The binding site on the septation protein SpoVG, from Mycoplasmatota, mixes two kinds of chemistry. Its strands expose aromatic and aliphatic side chains, while lysines and acidic residues lie among and around them. A binder has to cover the nonpolar surface without stranding those charges away from water or a partner. Every structure and outcome described here was computed, and none comes from a binding experiment.

Target sequence: MNVTGVKVYKIEGKDKLRATATITFDNAFMVHGLKVIEGEEGLFVVMPAVKKNGMFKDIAHPVTSEMRNEIVTAVLEEFQKL

Starting antibody Fv: VH: EVQLQQSGAELVKPGASVKISCKASGYKFKDYNINWVKQSRGKSLEWIGYIDAETGDSNYNQRFKGKATLTVDKSSSTAYIQLNSLTSEDSAVYYCARSPSLIYRYFTYWGQGTSVTVSS VL: DIVMTQTTSSLSASLGDRVTISCRASQDIYYGPNWYQQKPDGTVKLLLYYASRLRSGVPSRFSGSGSGTDYSLTISNLEPEDIATYYCQQYSDDLYTFGGGTKLEIK

Co-folded model of the target and the binder:
Amino acid sequence: MNVTGVKVYKIEGKDKLRATATITFDNAFMVHGLKVIEGEEGLFVVMPAVKKNGMFKDIAHPVTSEMRNEIVTAVLEEFQKL
Amino acid sequence: EVQLQQSGAELVKPGASVKISCKASGYKFKDYNINWVKQSRGKSLEWIGYIDAETGDSNYNQRFKGKATLTVDKSSSTAYIQLNSLTSEDSAVYYCARSPSLIYRYFTYWGQGTSVTVSS
Amino acid sequence: DIVMTQTTSSLSASLGDRVTISCRASQDIYYGPNWYQQKPDGTVKLLLYYASRLRSGVPSRFSGSGSGTDYSLTISNLEPEDIATYYCQQYSDDLYTFGGGTKLEIK
Repeated sequence: MNVTGVKVYKIEGKDKLRATATITFDNAFMVHGLKVIEGEEGLFVVMPAVKKNGMFKDIAHPVTSEMRNEIVTAVLEEFQKL
Repeated sequence: EVQLQQSGAELVKPGASVKISCKASGYKFKDYNINWVKQSRGKSLEWIGYIDAETGDSNYNQRFKGKATLTVDKSSSTAYIQLNSLTSEDSAVYYCARSPSLIYRYFTYWGQGTSVTVSS
Repeated sequence: DIVMTQTTSSLSASLGDRVTISCRASQDIYYGPNWYQQKPDGTVKLLLYYASRLRSGVPSRFSGSGSGTDYSLTISNLEPEDIATYYCQQYSDDLYTFGGGTKLEIK
């Protein structure tokens, strides 16, 4: 399963939230609600999440390190083109 | 400079309660969670729970429910942990540690630790 | 709960050596572990996050690798200030868990 599309929507005027992102897998399955966050250690990609019991819980996420790295790389590369 | 300054060491008797403070400086207190971590002598680190500094919402490791209560005072940028019904098993060093509210998977800054000794 | 295992509880090495500290998860961890250094005085700091990302200000002689369940921290060109205990840590299912730690001593 591979990332075949990425759309990044830049957000202006927010202190830490820089963008939201949508990814497409195998030209067939789309996931919305990824975020690009600016932290003290640089840009950070978080998966779509809901707040439960005061903590964010991912509702869609990779289950392998390789898939996570592919998603993060694709989102950050597309963000930097903006 | 980000700092988490914890209150001093505690020597307490079994059955008592203790409250440890963690004063934050150098950042917007409300933008981060404060986590609490226990380290018993010769043992690994155990996560106790965290508190959202903006909302006061907390989440606990099931093992520490009823033992620990987390609070914050936004006006003084201070987080607290209260430990109740102390036994010798509670003797440990207790750390506070910061995680971003949206980047909650790791702890970027740690307090210096507070030693709690429970003795009869 | 995901159990993080550091099978080596302590090791000794000489200045200038390359050392590798292992961490094994009981199941796949998709963010990879974070690594913390605890100095003898109790001071704790984050070294690496997400298996291999170096925190700013951490010397480049520290590196991380691995995937799935098997991860490692490598310290090249060992220096005296590297005397510490090293912990891996993961987050999953609303729970943070730490490995048992690996104490590094310099001969």

Numbering runs sequentially along each chain and follows no antibody scheme. Binder residues are marked heavy or light, and unmarked residues belong to the target. Each variant was made from the parent, the best design up to that point.

## Variant 1

Light Y31->N replaced a CDR-L1 tyrosine that hydrogen-bonded to D58 and lay against R68. Light S56->G replaced a CDR-L2 serine whose backbone bonded to E41. Together they were predicted to impair binding. The complex could not be modelled with confidence, so lost ring packing and a looser backbone were only possible explanations.

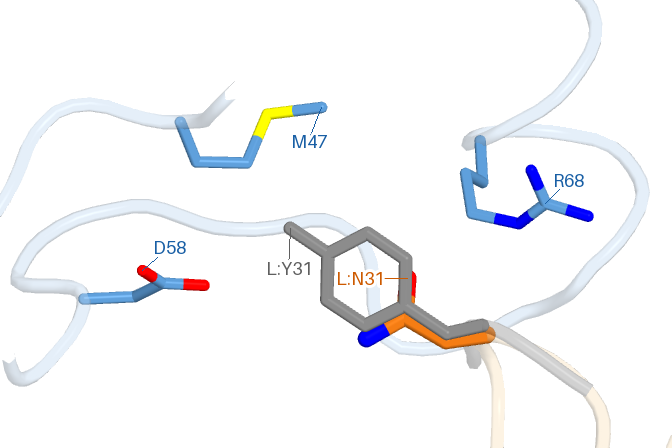
Light Y31->N laid onto the parent's pose near target M47, D58 and R68, with the old side chain gray, the new one orange and target residues blue. Here and below, any dashes link polar atoms that lie close in one sampled model; a bond that most other predictions lack is treated as absent in the text.

## Variant 2

Heavy D31->S removed a CDR-H1 acid close to the like charge of D15, and heavy D52->Q removed a CDR-H2 acid salt-bridged to K51. The pair was computed to be unfavorable. No reliable pose emerged, but losing the bridge may have outweighed any relief from repulsion.

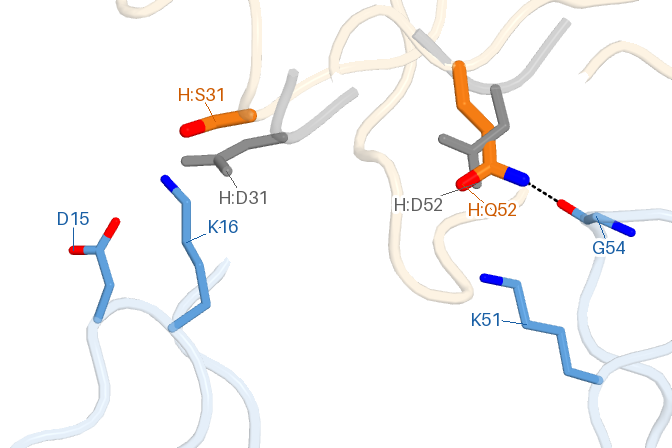
Heavy D31->S and heavy D52->Q with target D15, K16, K51 and G54.

## Variant 3

The changes were light Y30->S and light Y50->M. The first tyrosine had covered H61 and V63 and hydrogen-bonded to D58 and, through its backbone, R68. The second had rested on F44 and R68. Predicted binding was impaired. The binder's placement became uncertain, perhaps because two broad aromatic contacts went at once.

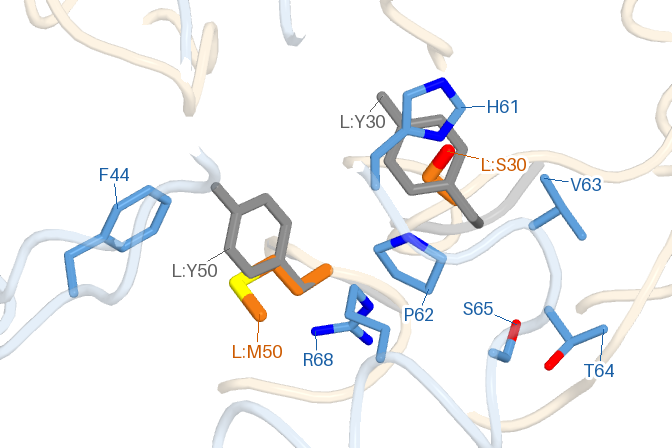
Light Y30->S and light Y50->M on the parent's pose, with target residues including F44, H61, V63 and R68.

## Variant 4

Heavy D31->S, near D15, was paired with heavy Y104->I in CDR-H3. That tyrosine had lain against F56 and hydrogen-bonded to its backbone and to D58. This variant was also computed to be unfavorable. It gave no dependable contacts, although isoleucine's side chain could not have replaced the hydroxyl's bonding.

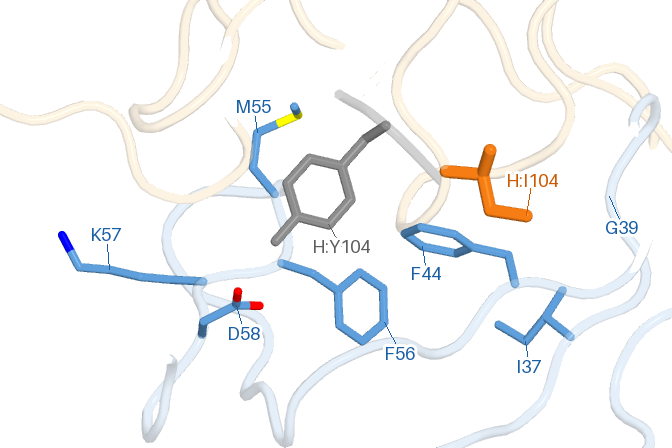
Heavy Y104->I among target residues including I37, F44, F56 and D58.

## Variant 5

Heavy S101->E changed a CDR-H3 serine that only grazed F56. Light Y49->M changed a framework tyrosine lying against E41 and F44. The combination was predicted to improve binding and became the parent.

Heavy E101 formed a salt bridge with K51 and packed against F56, while light M49 kept both of the tyrosine's partners. Elsewhere, light D28 bonded to S65, light R53 bonded to the E41 backbone, and the like-charge encounters at D15 and R68 disappeared. Better charge pairing plausibly helped, but neither change could be credited alone.

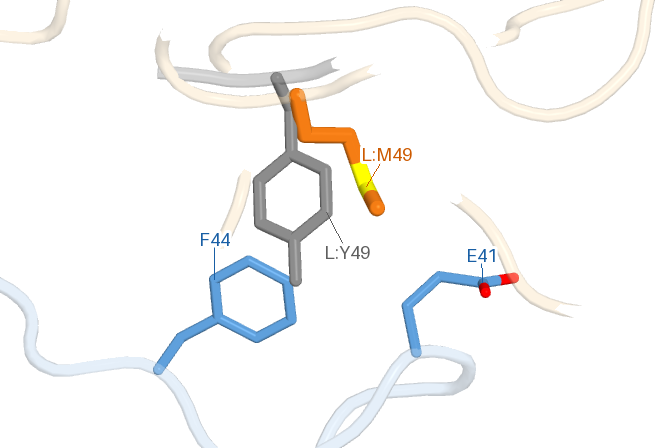
Light Y49->M beside target E41 and F44.

## Variant 6

Heavy Y104->L removed the ring that touched F56 and bonded to D58. Light R53->F removed an arginine that lay on F44 and bonded to the backbones of E41 and L43. The result was computed to be unfavorable.

Heavy L104 settled against I37 and F44, light F53 found no lasting contact, and heavy E101 lost its bridge to K51. The new nonpolar packing apparently did not repay the lost polar bonds.

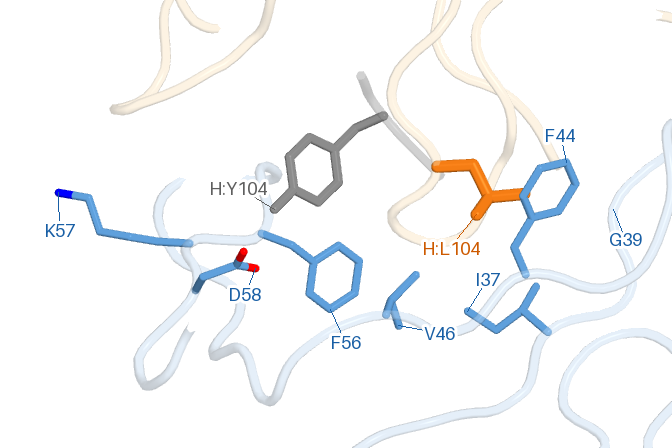
Heavy Y104->L with target residues including I37, F44, F56 and D58.

## Variant 7

Light Y31->R replaced the tyrosine contacting D58 and R68, and light M49->Y restored the original residue where methionine touched E41 and F44. These changes were predicted to impair binding severely. No trustworthy pose was available to explain why. Arginine might have been repelled by R68, or the restored ring might have fitted this parent poorly.

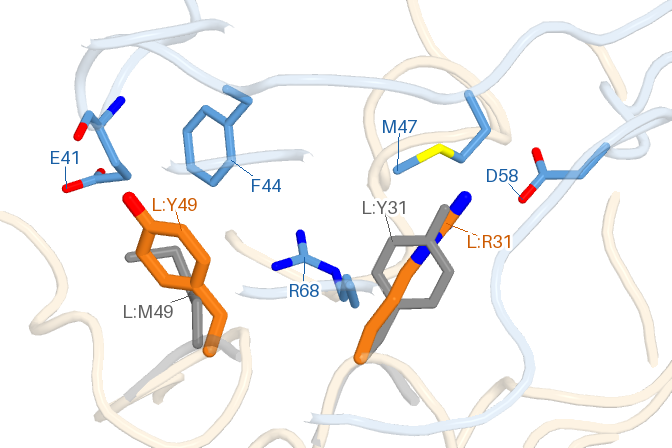
Light Y31->R and light M49->Y on the parent's pose, with target E41, F44, M47, D58 and R68.

## Variant 8

Heavy I103->W and heavy Y104->F altered neighbors in CDR-H3. The isoleucine had touched I37 and F44, and the tyrosine had touched F56 and bonded to D58. Computed to be strongly favorable, both changes were carried forward.

Heavy W103 spanned I37, V46 and F56, and heavy F104 lay against I37, F44 and V46. Heavy E101 gained a salt bridge with K16, and heavy N33 took over from heavy Y50 in bonding to the G54 backbone. The pair probably covered the hydrophobic strand surface more fully, with a broad indole and no hydroxyl to satisfy.

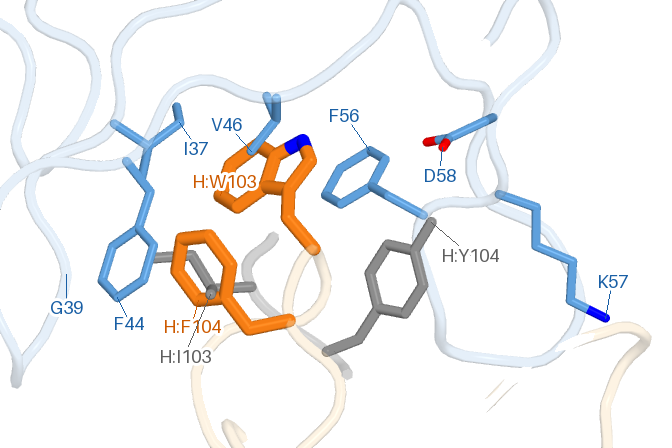
Heavy I103->W and heavy Y104->F with target residues including I37, F44, V46 and F56.

## Variant 9

Heavy F104->L shrank the side chain on I37, F44 and V46, while light S56->N replaced a serine bonded to E41 through both backbone and side chain. Predicted binding improved, and this variant became the parent.

Heavy L104 retained only F44, which heavy Y106 now also touched, and heavy Y32 bonded to K16. Light N56 kept the bonds to E41, packed against it and reached the E40 backbone. A closer hold on this acidic loop may have supplied the gain, or leucine may have fitted better beside the tryptophan.

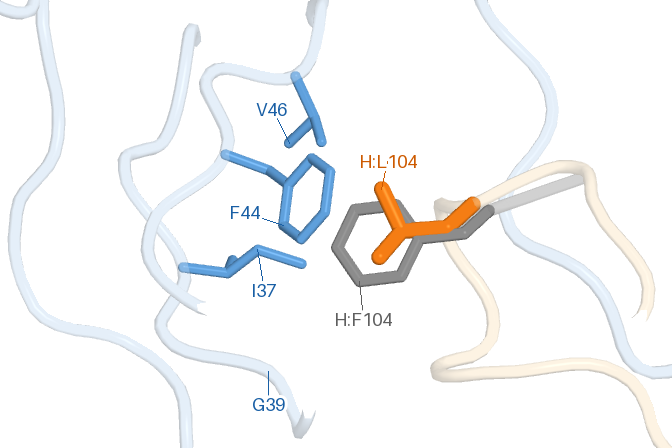
Heavy F104->L near target I37, G39, F44 and V46.

## Variant 10

Heavy K28->T changed a residue with no stable target contact, and heavy W103->E changed the indole covering I37, V46 and F56. A large impairment of binding was predicted. The complex had no well-defined arrangement. The glutamate was the likelier cause, since it offered a charge that is costly to dehydrate to a nonpolar patch.

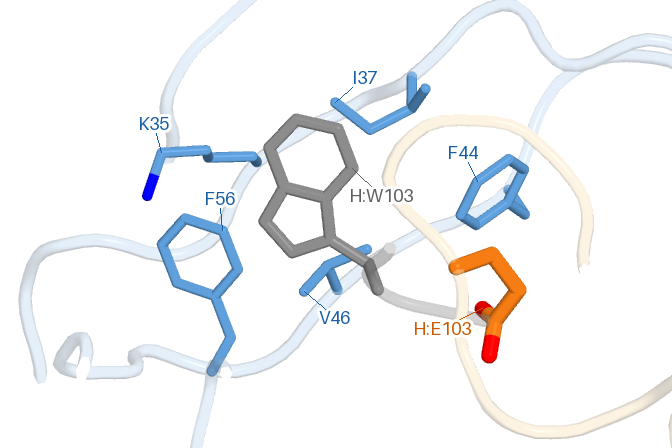
Heavy W103->E with target K35, I37, F44, V46 and F56.

## Variant 11

Heavy L102->P replaced a leucine that lay against F56 and shared a backbone-to-backbone hydrogen bond with it. Heavy L104->I reshaped the side chain on F44. The pair was computed to be highly unfavorable.

Heavy P102 kept both interactions and added M55, heavy I104 still touched F44, and heavy R105 traded M55 for a salt bridge with D58. These contacts did not explain the loss. Proline's ring or isoleucine's branch near the backbone may have strained the loop.

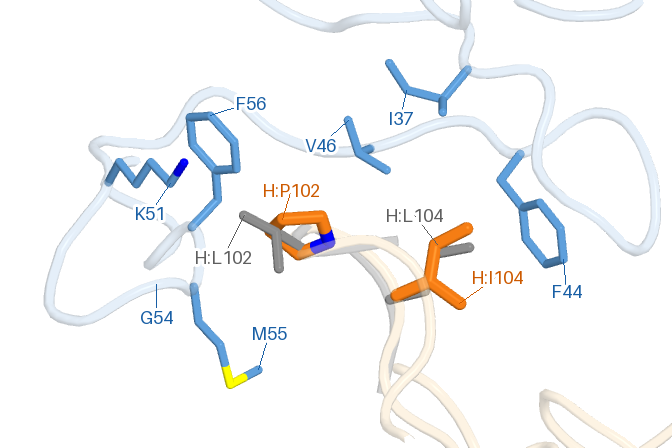
Heavy L102->P and heavy L104->I with target residues including F44, M55 and F56.

## Variant 12

Heavy E54->D shortened a CDR-H2 acid with no persistent partner on the target. Light Y96->W enlarged a CDR-L3 ring that just brushed M55. Predicted binding was essentially unchanged, so the parent stayed. Light W96 and light Y91 both packed against M55, suggesting that extra contact with this flexible side chain was worth little.

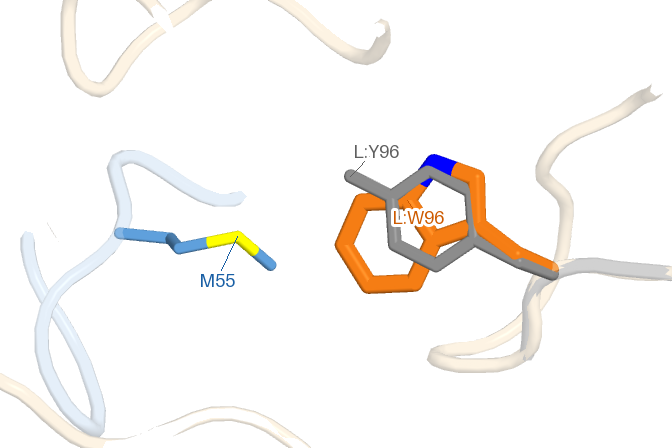
Light Y96->W beside target M55.

## Variant 13

Heavy P100->L replaced a CDR-H3 proline that made no regular target contact, and heavy L102->P again replaced the leucine packed and backbone-bonded to F56. This was predicted to impair binding greatly.

Heavy L100 reached K16, and heavy P102 touched F56 without the backbone bond. Hydrogen bonds from heavy Y32, heavy N33 and heavy Y50 to K16, G54 and N53, respectively, were lost. Moving the proline probably reshaped CDR-H3 and disturbed the neighboring loops.

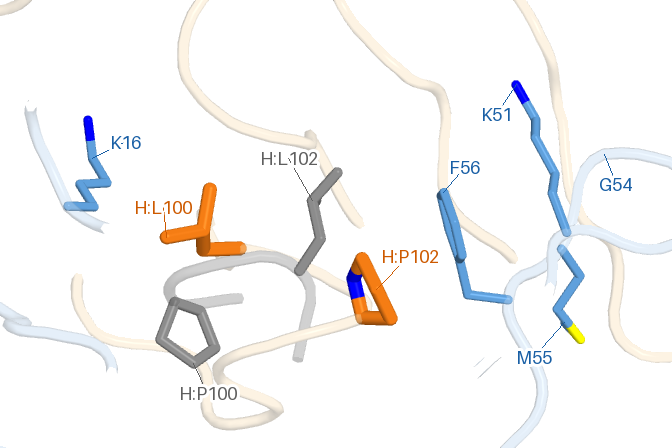
Heavy P100->L and heavy L102->P with target K16, K51, G54, M55 and F56.

## Variant 14

Heavy K30->T accompanied heavy P100->L. Neither old residue had held a steady contact with the target. The computed effect was strongly unfavorable.

Heavy T30 remained unengaged, while heavy L100 pressed against K16 and G39. The same hydrogen bonds vanished as in variant 13, though others formed. The recurrence suggested that heavy P100 mattered by setting the loop's shape.

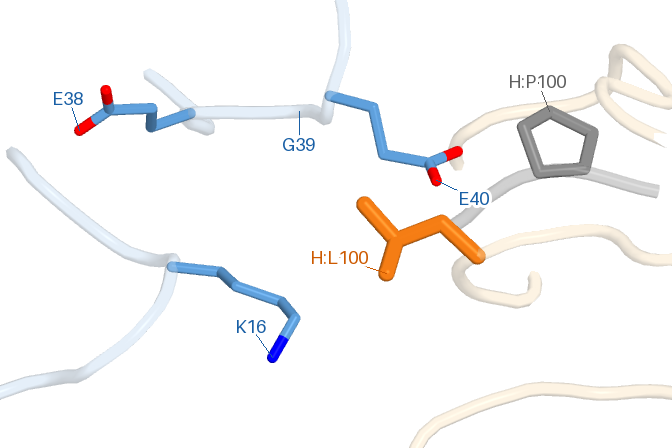
Heavy P100->L near target K16, E38, G39 and E40.

## Variant 15

Heavy R105->H replaced an arginine that lay on M55 and bonded to the F56 backbone. Light Y31->R replaced the tyrosine on D58 and R68. The changes were computed to be about neutral and were not kept.

Heavy H105 held M55 but lost the backbone bond, and light R31 formed a salt bridge with D58, so the effects may have cancelled. Arginine's acceptance here hinted that light M49->Y had contributed to the loss in variant 7, although the parents differed.

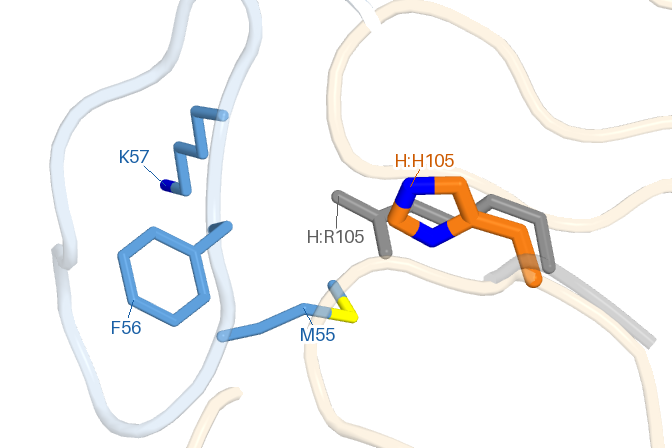
Heavy R105->H with target M55, F56 and K57.

## Variant 16

Heavy R105->H, at the contact with M55 and F56, was next combined with light I29->L, where isoleucine had only skimmed S65. Little difference in binding was predicted, and the parent was retained.

Heavy H105 again rested on M55, and light L29 stayed at the edge of S65. Light Y91 and light D94 gained packing with M55 and K57, respectively. Both changes appeared tolerable.

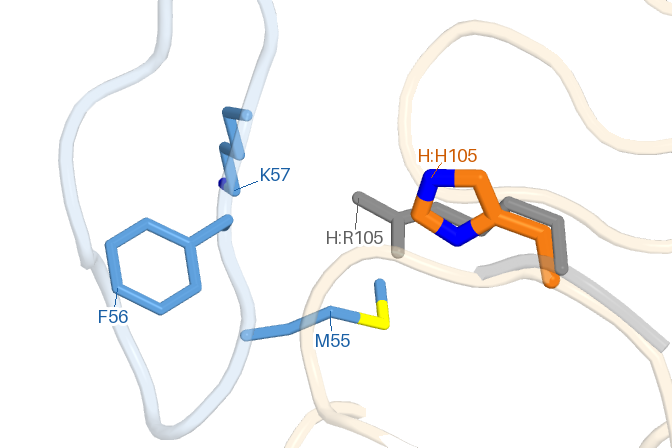
Heavy R105->H beside target M55, F56 and K57.

## Variant 17

Heavy L104->I changed the leucine on F44, and light I29->L changed the residue grazing S65. Predicted binding was sharply impaired.

Both new residues kept the old contacts, but heavy E101 lost its interactions with G39 and E40. Because light L29 had been tolerated in variant 16, heavy I104 was the likelier cause, consistent with variant 11. Branching next to the backbone may have shifted CDR-H3.

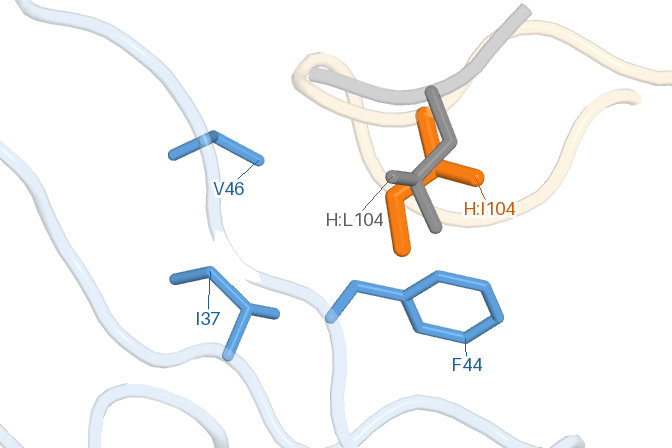
Heavy L104->I with target I37, F44 and V46.

## Variant 18

Light D28->L removed an aspartate that touched T64 and bonded to the S65 backbone. Light M49->R replaced the methionine against E41. The variant was computed to be unfavorable.

Light L28 made no lasting contact, and light R49 scarcely reached E41, forming no salt bridge. Heavy L102 also lost its backbone bond to F56. The changes seemed to give up well-placed contacts without gaining a charge pair.

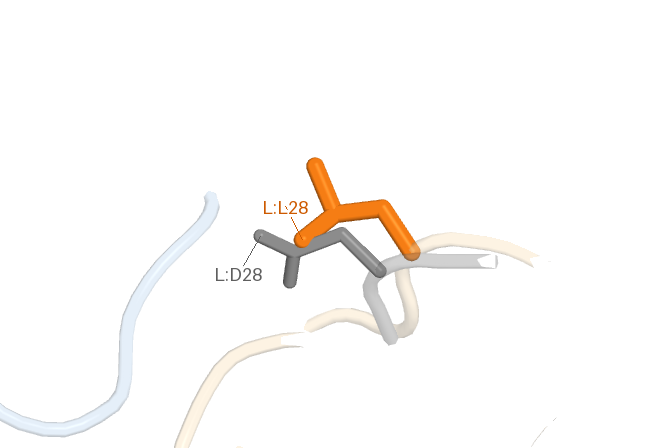
Light D28->L with the parent laid onto the variant's pose and no target residue near enough to draw.

## The resulting design

Variant 9 was the best design, with a confidently modelled interface and predicted binding far better than the start. Its net changes were heavy S101->E, heavy I103->W, heavy Y104->L, light Y49->M and light S56->N.

Final sequence: VH: EVQLQQSGAELVKPGASVKISCKASGYKFKDYNINWVKQSRGKSLEWIGYIDAETGDSNYNQRFKGKATLTVDKSSSTAYIQLNSLTSEDSAVYYCARSPELWLRYFTYWGQGTSVTVSS VL: DIVMTQTTSSLSASLGDRVTISCRASQDIYYGPNWYQQKPDGTVKLLLMYASRLRNGVPSRFSGSGSGTDYSLTISNLEPEDIATYYCQQYSDDLYTFGGGTKLEIK

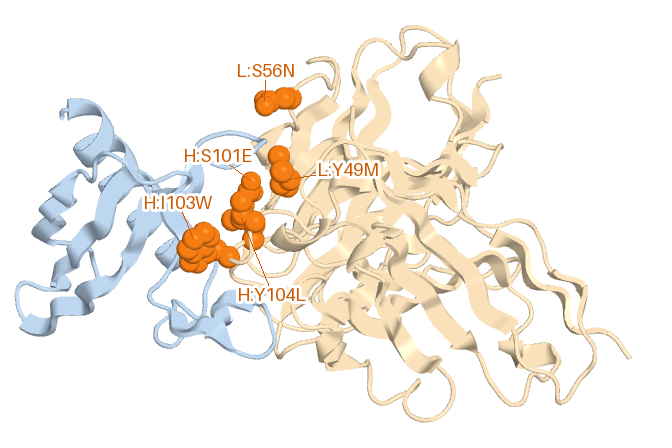
The final complex, with the target pale blue, the binder pale orange and side chains that differ from the start as orange spheres.

## What the target asks of a binder

The predictions favored a hydrophobic CDR-H3 over I37, F44, V46 and F56, with tryptophan at heavy 103 flanked by leucines and the backbone of heavy 102 bonded to F56. Heavy P100 appeared to support that shape. Context mattered, since leucine at heavy 104 belonged to an unfavorable pair before the tryptophan arrived and a favorable one afterward.

Around this core, the favored design matched the target's polar groups. Heavy E101 paired with K16, heavy R98 with E40 and light R55 with E41. Light R53 and light N56 hydrogen-bonded along the acidic loop, with light M49 packed beside them. Light D28 and the tyrosine at light 30 held the stretch from H61 to S65, and light Y50 added a ring against F44.

Variants with an acid at heavy 103, proline at heavy 102, isoleucine at heavy 104 or leucine at heavy 100 were computed to be unfavorable, as were those trading the polar side chains at light 28 or light 53 for nonpolar ones. Extra bulk at M55 brought no predicted gain. Because changes always came in pairs, these preferences for individual positions remain inferences.